Client: What chemical problem does this site pose? My target is a glyoxalase-like domain-containing protein from Lachnospiraceae, and my binder is a nanobody.

Target: MYEYEEECLEVFLKKQAQILGRVEFTTKEEADAFLSDCMACVCENLEEVREYLEEAGMDAYGMSDTELLSQSELFALSGGRFLVVEG

Starting nanobody: QVQLVESGGGLVQAGGSLRLSCAASGSTISTNYNGWYRQAPGKQRELVATISPKGKTYYADSVKGRFTISRDNAKNTVYLQMNSLKPEDTAVYYCRHRERIGVYIEYYWGQGTQVTVSS

Predicted complex (target, then binder):
């Protein structure tokens, strides 16, 4: 049983080059282990992402929605949610 | 059950100092993000200061240099030292604790403590 939802694993496997610079993982088992090791988290909406990044020391309140959405740490999920991966 | 109890608010003259405390139970301060927010009448709640698990701090520009966030891990308590207080610092101050539950984030708030700065 994976710690992360199937959608998180599928999105990460498809878009991992965004944070890694290359495709490194090909199985859900590998993706789940990597995301667990990074302590990746799911934010319910963009405002939660903004608060998360602000608390981590980024000037997220100074970013437009467009700038925030362009961050390499963000992976869009269904329902307006985001998987946030810190490398 | 996570509970946050703020204390240390009150009435103080401009230029004075106060220290707010936020004692947490049901969750560990040192392994989570914690912060102080404030809300003045008729305004939206705003971030004042945060401290990360690794001890990295952030301050709103309006309080930088005057306020210091800190923690005592043995007492599971977060502090906000407020110096050189100004009337515009008057607000209800809230402790917020961010706790990771599985892969999601949960937020907990204290009840708030009033800080009133008279000119």
């Amino acid at each position: 049983m994976y710690e992360y939802e199937e959608e998180c694993l599928e999105v990460f496997l498809k878009k991992q080059a965004q944070i890694l610079g290359r495709v490194e993982f090909t199985t859900k088992e590998e993706a789940d282990a990597f995301l667990s090791d990074c302590m990746a988290c799911v934010c319910e909406n963009l405002e939660e992402v903004r608060e998360y990044l602000e608390e981590a020391g980024m000037d997220a309140y100074g970013m437009s929605d467009t700038e925030l959405l362009s961050q390499s740490e963000l992976f869009a999920l269904s329902g307006g949610r985001f998987l946030v991966v810190e490398g | 059950q996570v509970q946050l109890v703020e204390s240390g608010g009150g009435l103080v003259q401009a230029g004075g100092s106060l220290r707010l405390s936020c004692a947490a139970s049901g969750s560990t301060i040192s392994t989570n993000y914690n912060g102080w927010y404030r809300q003045a009448p008729g305004k939206q709640r705003e971030l004042v200061a945060t401290i990360s698990p690794k001890g990295k701090t952030y301050y709103a520009d309006s309080v930088k240099g005057r306020f210091t966030i800190s923690r005592d891990n043995a007492k599971n308590t977060v502090y906000l030292q407020m110096n050189s207080l100004k009337p515009e610092d008057t607000a209800v101050y809230y402790c917020r604790h961010r706790e990771r539950i599985g892969v999601y984030i949960e937020y907990y708030w204290g009840q708030g403590t009033q800080v009133t700065v008279s000119s």

Consultant: The binder must cover an acidic surface without stranding carboxylates away from water. Target Glu47, Glu48, Glu51, Glu54 and Glu55 lie along a helix, beside a strand running from Cys41 to Cys43. Every structure and change in binding here is computed, not measured. Numbering is sequential along each chain rather than by an antibody scheme.

Client: With the starting nanobody as the reference, is K54Y in CDR2 beneficial, detrimental or neutral?

Consultant: Detrimental, by prediction, so the reference stays. Binder Lys54 has no steady partner, yet the tyrosine design cannot be placed reliably on the target. Contacts don't explain this, though losing positive charge near an acidic surface may matter.

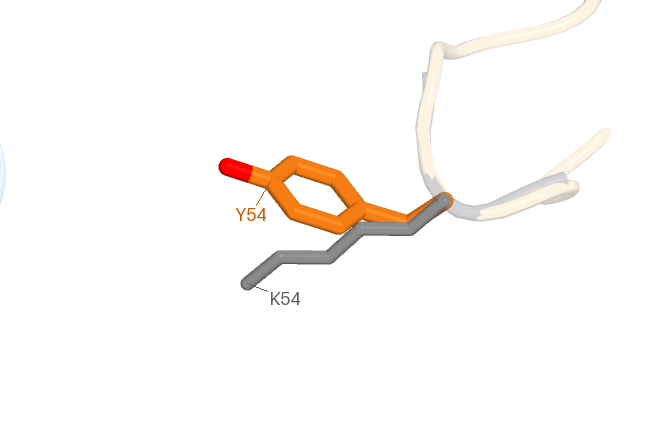
K54Y laid onto the earlier pose, old side chain gray and new orange, with no target residue (blue in these close-ups) near enough to draw. Each close-up shows one of several predicted models, with close polar atoms joined by dashes; some don't hold up in repeat predictions, and the text doesn't count them.

Client: With T50K in CDR2 and Y104D in CDR3, would the binder hold on more firmly?

Consultant: No, less firmly in the model. Binder Thr50 rests against target Glu55, while binder Tyr104 hydrogen-bonds to target Glu5 and Arg81 and lies against Val42 and Glu44. With both swaps, the binding mode is uncertain. Aspartate could repel those glutamates, but neither swap can be blamed separately.

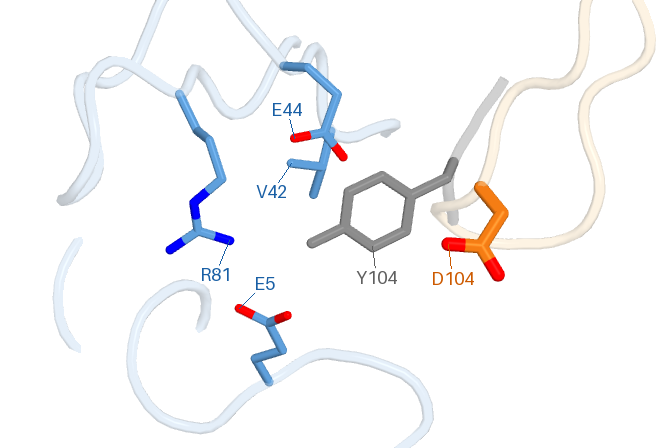
Y104D laid onto the earlier pose, with target Glu5, Val42, Glu44 and Arg81.

Client: What is the effect of Y104L?

Consultant: Negative, the prediction says, with no dependable arrangement of the complex. Leucine is hydrophobic but cannot reproduce tyrosine's hydrogen bonds to target Glu5 and Arg81, which suggests that this spot needs more than a greasy side chain.

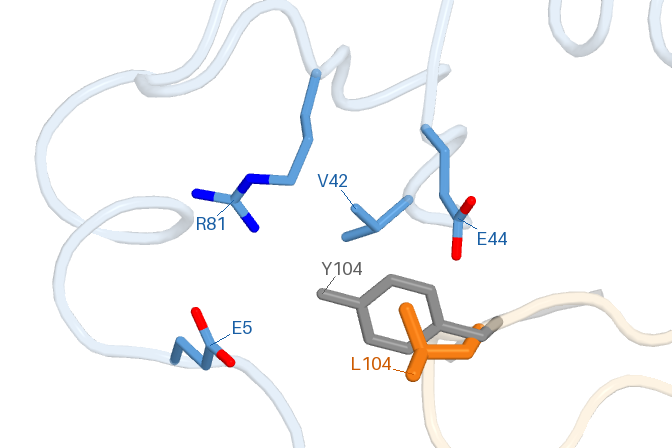
Y104L with target Glu5, Val42, Glu44 and Arg81.

Client: What does Y33L in CDR1 do to affinity?

Consultant: It greatly raises predicted affinity, and this design becomes the reference. Binder Tyr33 lies against target Glu55 and Ala56, whereas Leu33 meets Glu51 and Glu55 and hydrogen-bonds to the latter through its backbone.

The surroundings adjust too. Binder Thr50 moves from target Glu55 to Tyr61, binder Pro53 meets Glu55, and binder Lys56 forms a salt bridge with Glu54. Binder Tyr58 stops leaning on target Glu54, and binder Arg96 loses its bridge to Glu55. The smaller side chain probably lets the binder settle differently against the helix.

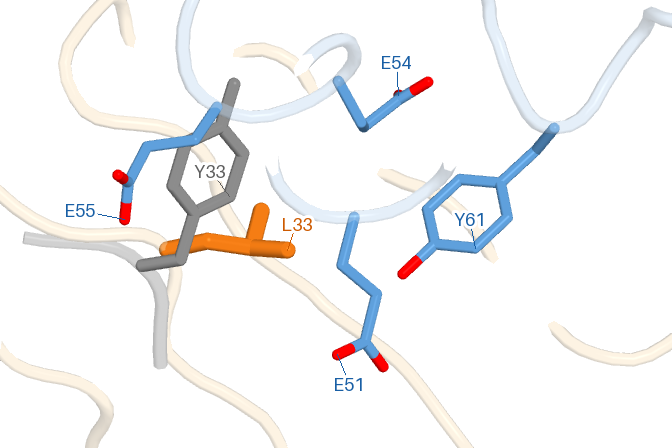
Y33L, the old binder laid onto the new pose, with target Glu51, Glu54, Glu55 and Tyr61.

Client: Tighter or looser after T57L in CDR2 with I105Y in CDR3?

Consultant: Much looser, as modelled, so neither is kept. Binder position 57 has no lasting target contact with either residue. Binder Ile105 sits against target Cys41 and Tyr52, and tyrosine adds Glu48, so the contacts offer no obvious cause.

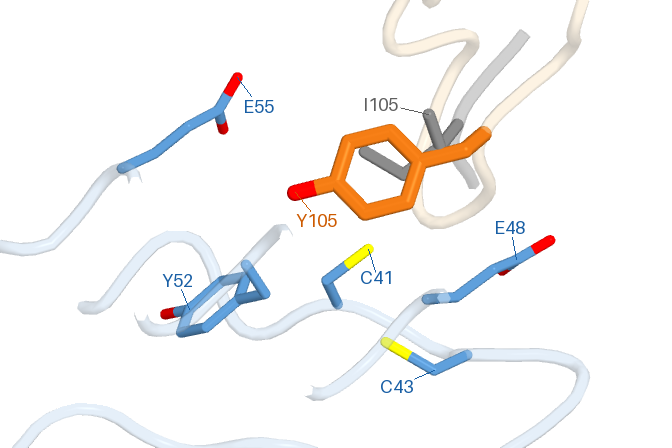
I105Y with target Cys41, Cys43, Glu48, Tyr52 and Glu55.

Client: Should I prioritize I105Y by itself?

Consultant: No, predicted binding falls sharply. The ring again adds target Glu48, but binder Leu33 loses its backbone bond to target Glu55, binder Thr50 leaves Tyr61, and binder Arg100 stops resting on Met39. In this reference, accommodating the larger residue seems to disturb contacts elsewhere.

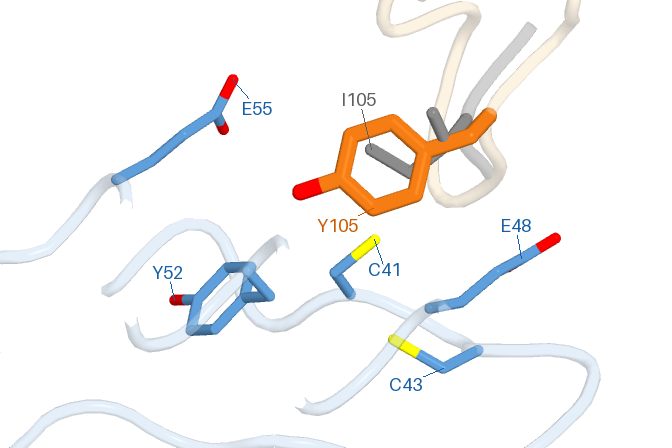
I105Y alone, with target Cys41, Cys43, Glu48, Tyr52 and Glu55.

Client: How would you label T50D?

Consultant: Strongly detrimental, in the prediction. Binder Thr50 touches target Tyr61, and the aspartate design finds no convincing position on the target. A carboxylate is plausibly unwelcome so near the acidic helix.

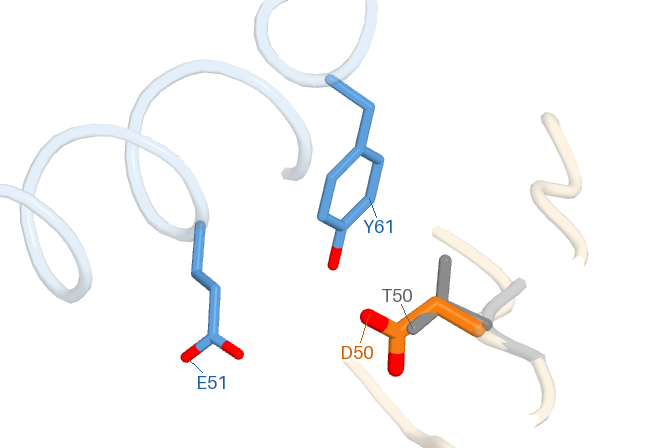
T50D laid onto the earlier pose, with target Glu51 and Tyr61.

Client: Would Y58H in CDR2 plus Y107H in CDR3 give a firmer hold?

Consultant: Yes, a firmer one is predicted, and both swaps enter the reference. Binder His58 keeps tyrosine's contact with target Tyr61. Binder Tyr107 simply lies against target Glu48, whereas His107 hydrogen-bonds to it. A ring NH suits a carboxylate, but the credit belongs to the pair.

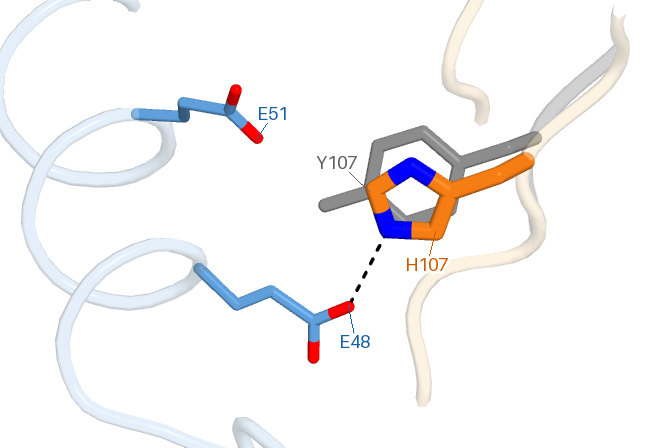
Y107H with target Glu48 and Glu51.

Client: What is the effect of T50S with R100H, in CDR3?

Consultant: Very negative, as computed. Lacking threonine's methyl group, binder Ser50 only grazes target Tyr61. Binder Arg100 lies along target Met39 and hydrogen-bonds to the backbone of Met39 and Ala40. Histidine instead meets target Tyr52 and bonds to Glu55, while binder Ile105 loses a contact with Glu48. Either swap could be responsible.

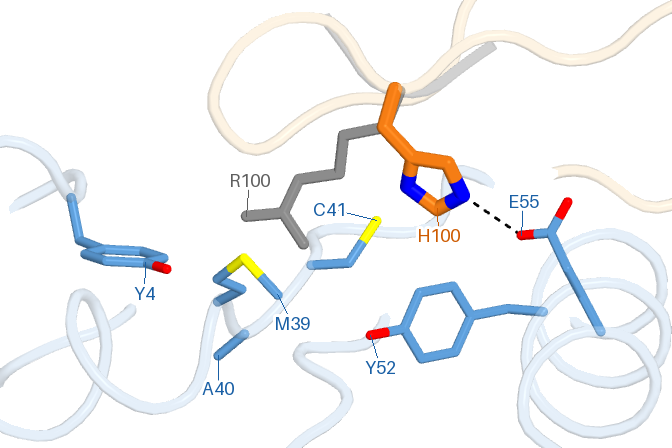
R100H with target Tyr4, Met39, Ala40, Cys41, Tyr52 and Glu55.

Client: What happens to affinity with S52N in CDR2 and Y104R?

Consultant: The pair reduces predicted affinity. Binder Ser52 just brushes target Glu54, while asparagine bonds to its backbone. Binder Arg104 keeps the contact with target Val42 and replaces tyrosine's hydrogen bond to Glu5 with salt bridges to Glu5 and Glu44. It also approaches target Arg81, so repulsion may offset those gains, though this design doesn't separate the swaps.

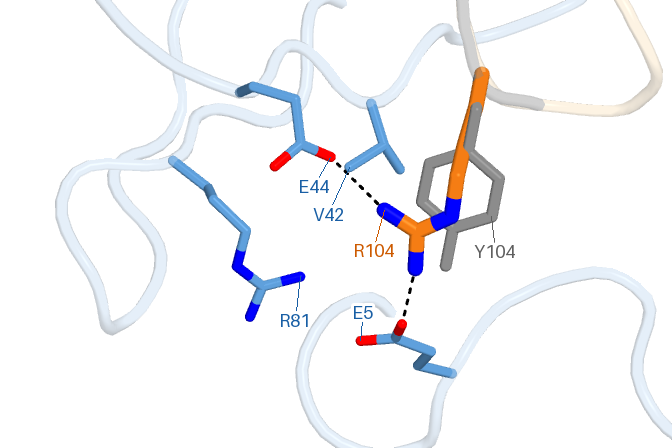
Y104R with target Glu5, Val42, Glu44 and Arg81.

Client: Tighter or looser after V103N in CDR3?

Consultant: Neither, really, in the model, so valine stays. Binder Val103 touches target Glu3 and Tyr4 and pairs backbone to backbone with Val42. Asparagine preserves that pairing and the Tyr4 contact, adding hydrogen bonds to Tyr4 and the Glu3 backbone. These may only repay the cost of taking an amide out of water.

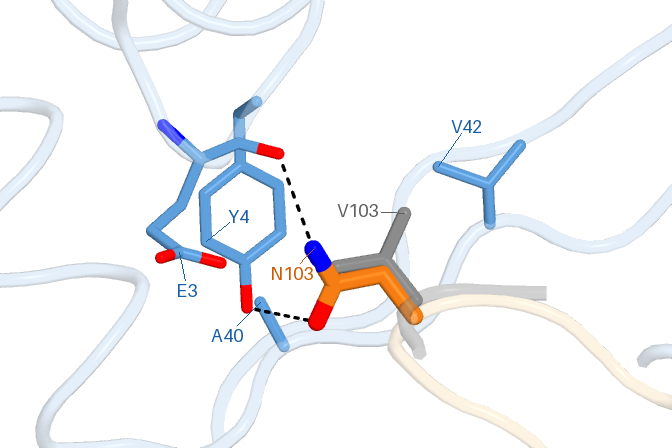
V103N with target Glu3, Tyr4, Ala40 and Val42.

Client: Is V103N with I105Y worth prioritizing?

Consultant: No, expected binding drops steeply. Binder Asn103 still pairs with target Val42, but Tyr105 keeps only Cys41 and Glu48 among isoleucine's target partners, losing Tyr52. Binder Leu33 and framework Tyr37 both let go of target Glu51, and Leu33 loses its backbone bond to Glu55. Since V103N alone is neutral, suspicion falls on the tyrosine or the combination.

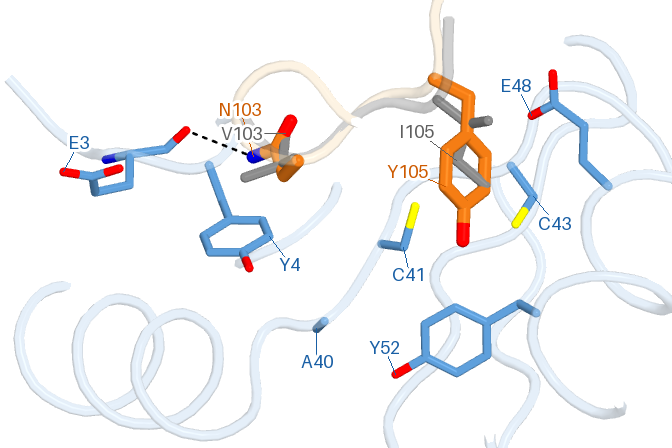
V103N and I105Y with target Glu3, Tyr4, Ala40, Cys41, Cys43, Glu48 and Tyr52.

Client: Which label fits Y104V?

Consultant: Highly detrimental, by prediction, and how this design would sit is unclear. Binder Tyr104 covers target Val42 while bonding to Glu5. Valine has neither the reach nor the hydroxyl for that double job.

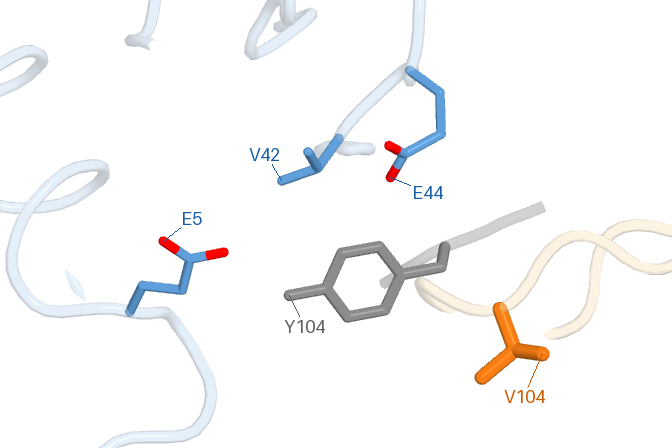
Y104V with target Glu5, Val42 and Glu44.

Client: Would the binder grip more firmly with V103D and I105Y?

Consultant: No, far less firmly, the model says. No trustworthy complex emerges to compare with binder Val103 against target Glu3 and Tyr4, or binder Ile105 against target Cys41, Glu48 and Tyr52. Aspartate beside target Glu3 may be unfavorable, but I105Y already does badly without it.

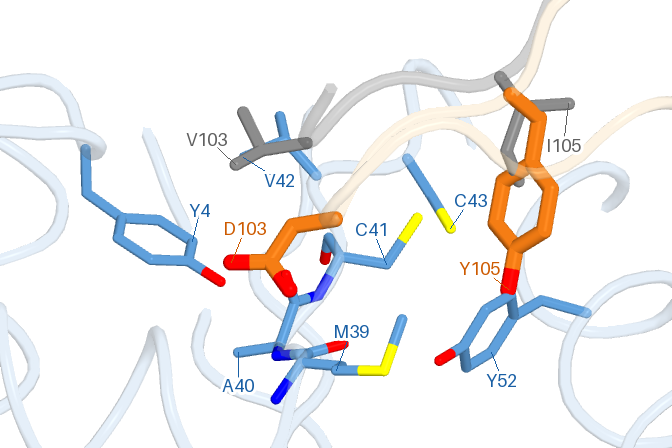
V103D and I105Y laid onto the earlier pose, with target Tyr4, Met39 to Cys43, and Tyr52.

Client: And the effect of L33I?

Consultant: Negative, as predicted. Binder Ile33 retains leucine's contacts with target Glu51 and Glu55 and adds Glu54 and Tyr61. However, binder Thr50 and framework Leu47 both lose target Tyr61. Branching nearer the backbone may win local contact at the neighbors' expense.

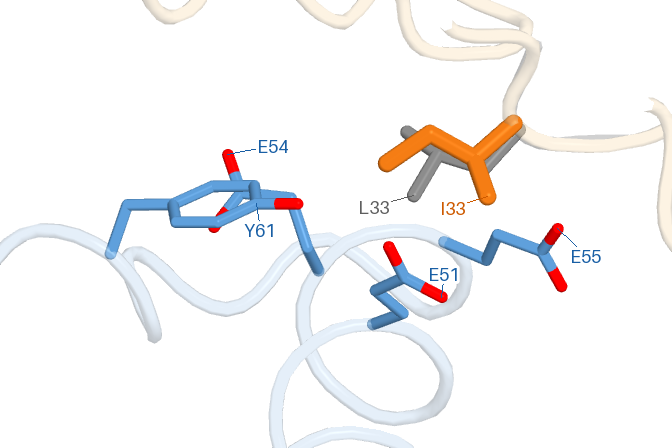
L33I with target Glu51, Glu54, Glu55 and Tyr61.

Client: What does R100L do to affinity?

Consultant: It greatly reduces computed affinity and leaves the binder's placement in doubt. Leucine's side chain cannot make arginine's hydrogen bonds to the backbone of target Met39 and Ala40, and it removes a positive charge. Histidine also gives up those bonds, so a long hydrogen-bond donor seems to matter here.

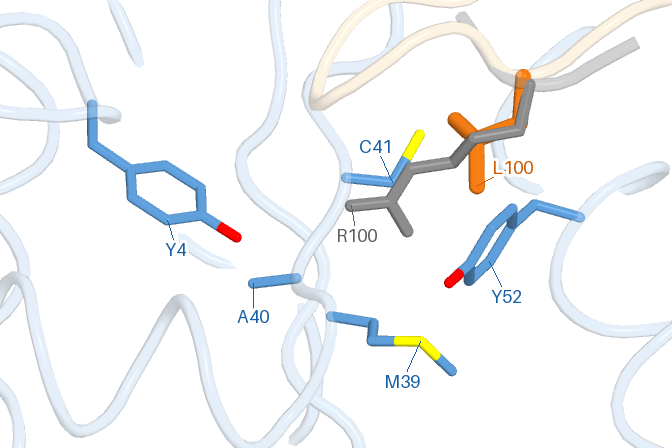
R100L with target Tyr4, Met39, Ala40, Cys41 and Tyr52.

Client: Tighter or looser with S52N and I105Y together?

Consultant: Tighter, in the prediction, making this design the reference. Binder Asn52 rests against target Glu55, where serine only skims Glu54. Binder Tyr105 holds target Cys41 and Glu48 but gives up Tyr52. Binder Tyr37 shifts its hydrogen bond from target Glu51 to Glu47, binder Lys54 bonds to the Glu55 backbone, and binder Tyr104 gains contact with Glu5, while binder Leu33 releases Glu55.

Both swaps appear in poorer designs, so their value seems to depend on context. Perhaps CDR2's new hold on target Glu55 compensates for the one CDR1 loses, but no design isolates S52N.

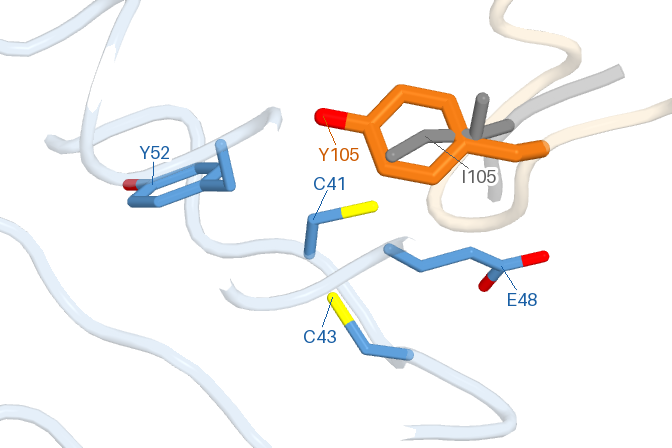
I105Y with target Cys41, Cys43, Glu48 and Tyr52.

Client: Should I prioritize H58F?

Consultant: No, modelled binding falls a long way, and the reference stands. Binder His58 touches target Tyr61, whereas phenylalanine meets Gly57 and the whole binder shifts. Binder Leu33 and Tyr37 leave target Glu51 and Glu47, respectively, for Glu55, which binder Asn52 loses, and binder Leu47 meets Glu54. Histidine and the original tyrosine both carry a polar group, which may help hold the ring in place.

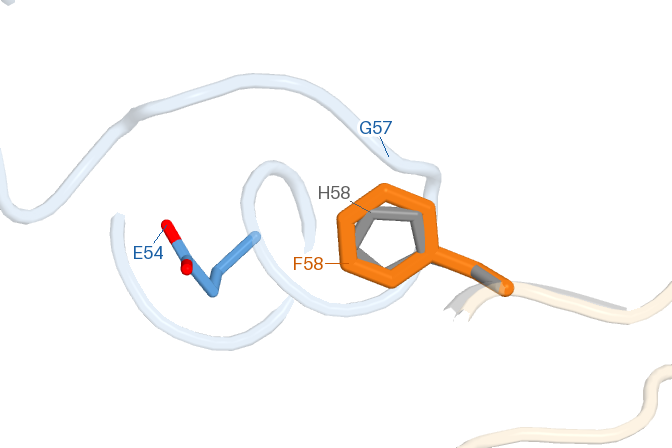
H58F, the old binder laid onto the new pose, with target Glu54 and Gly57.

Client: Which design is best overall?

Consultant: The one carrying Y33L, S52N, Y58H, I105Y and Y107H. It is predicted to bind far better than the start, with a confidently modelled interface.

Its sequence is: QVQLVESGGGLVQAGGSLRLSCAASGSTISTNLNGWYRQAPGKQRELVATINPKGKTHYADSVKGRFTISRDNAKNTVYLQMNSLKPEDTAVYYCRHRERIGVYYEHYWGQGTQVTVSS

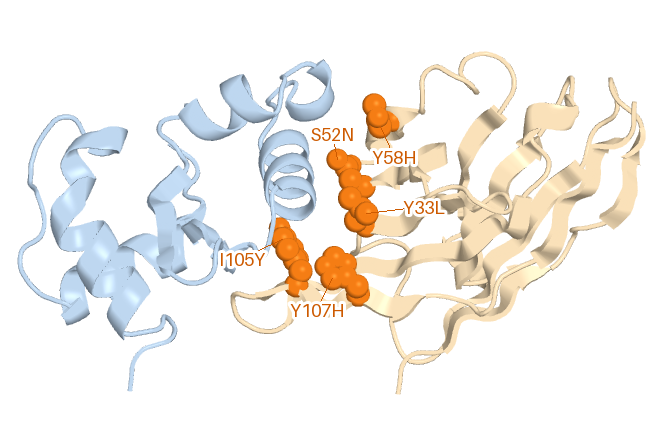
The final complex, target pale blue and binder pale orange, with side chains that differ from the start as orange spheres.

Client: So what does this target want from a binder?

Consultant: Along the acidic helix, the predictions favor positive charges and hydrogen-bond donors. Binder Arg96 and Arg98 bridge to target Glu51, with Arg98 also reaching Glu55, while binder Lys56 pairs with Glu54. Binder Tyr37, His107 and Lys54 bond to target Glu47, Glu48 and the Glu55 backbone, respectively. Leucine is preferred at binder position 33, and a ring with a polar group at 58, against target Tyr61.

Around the target's strand, they favor binder Arg100 for the backbone of Met39 and Ala40, a backbone pairing from binder position 103 to Val42 with either valine or asparagine, and binder Tyr104 to cover Val42 while bonding to Glu5. Tyrosine at binder position 105 is favored only alongside Asn52.

They argue against aspartate at binder position 50, purely hydrophobic replacements at 58, 100 or 104, and any swap chosen just for added contacts, which can cost more elsewhere in the interface.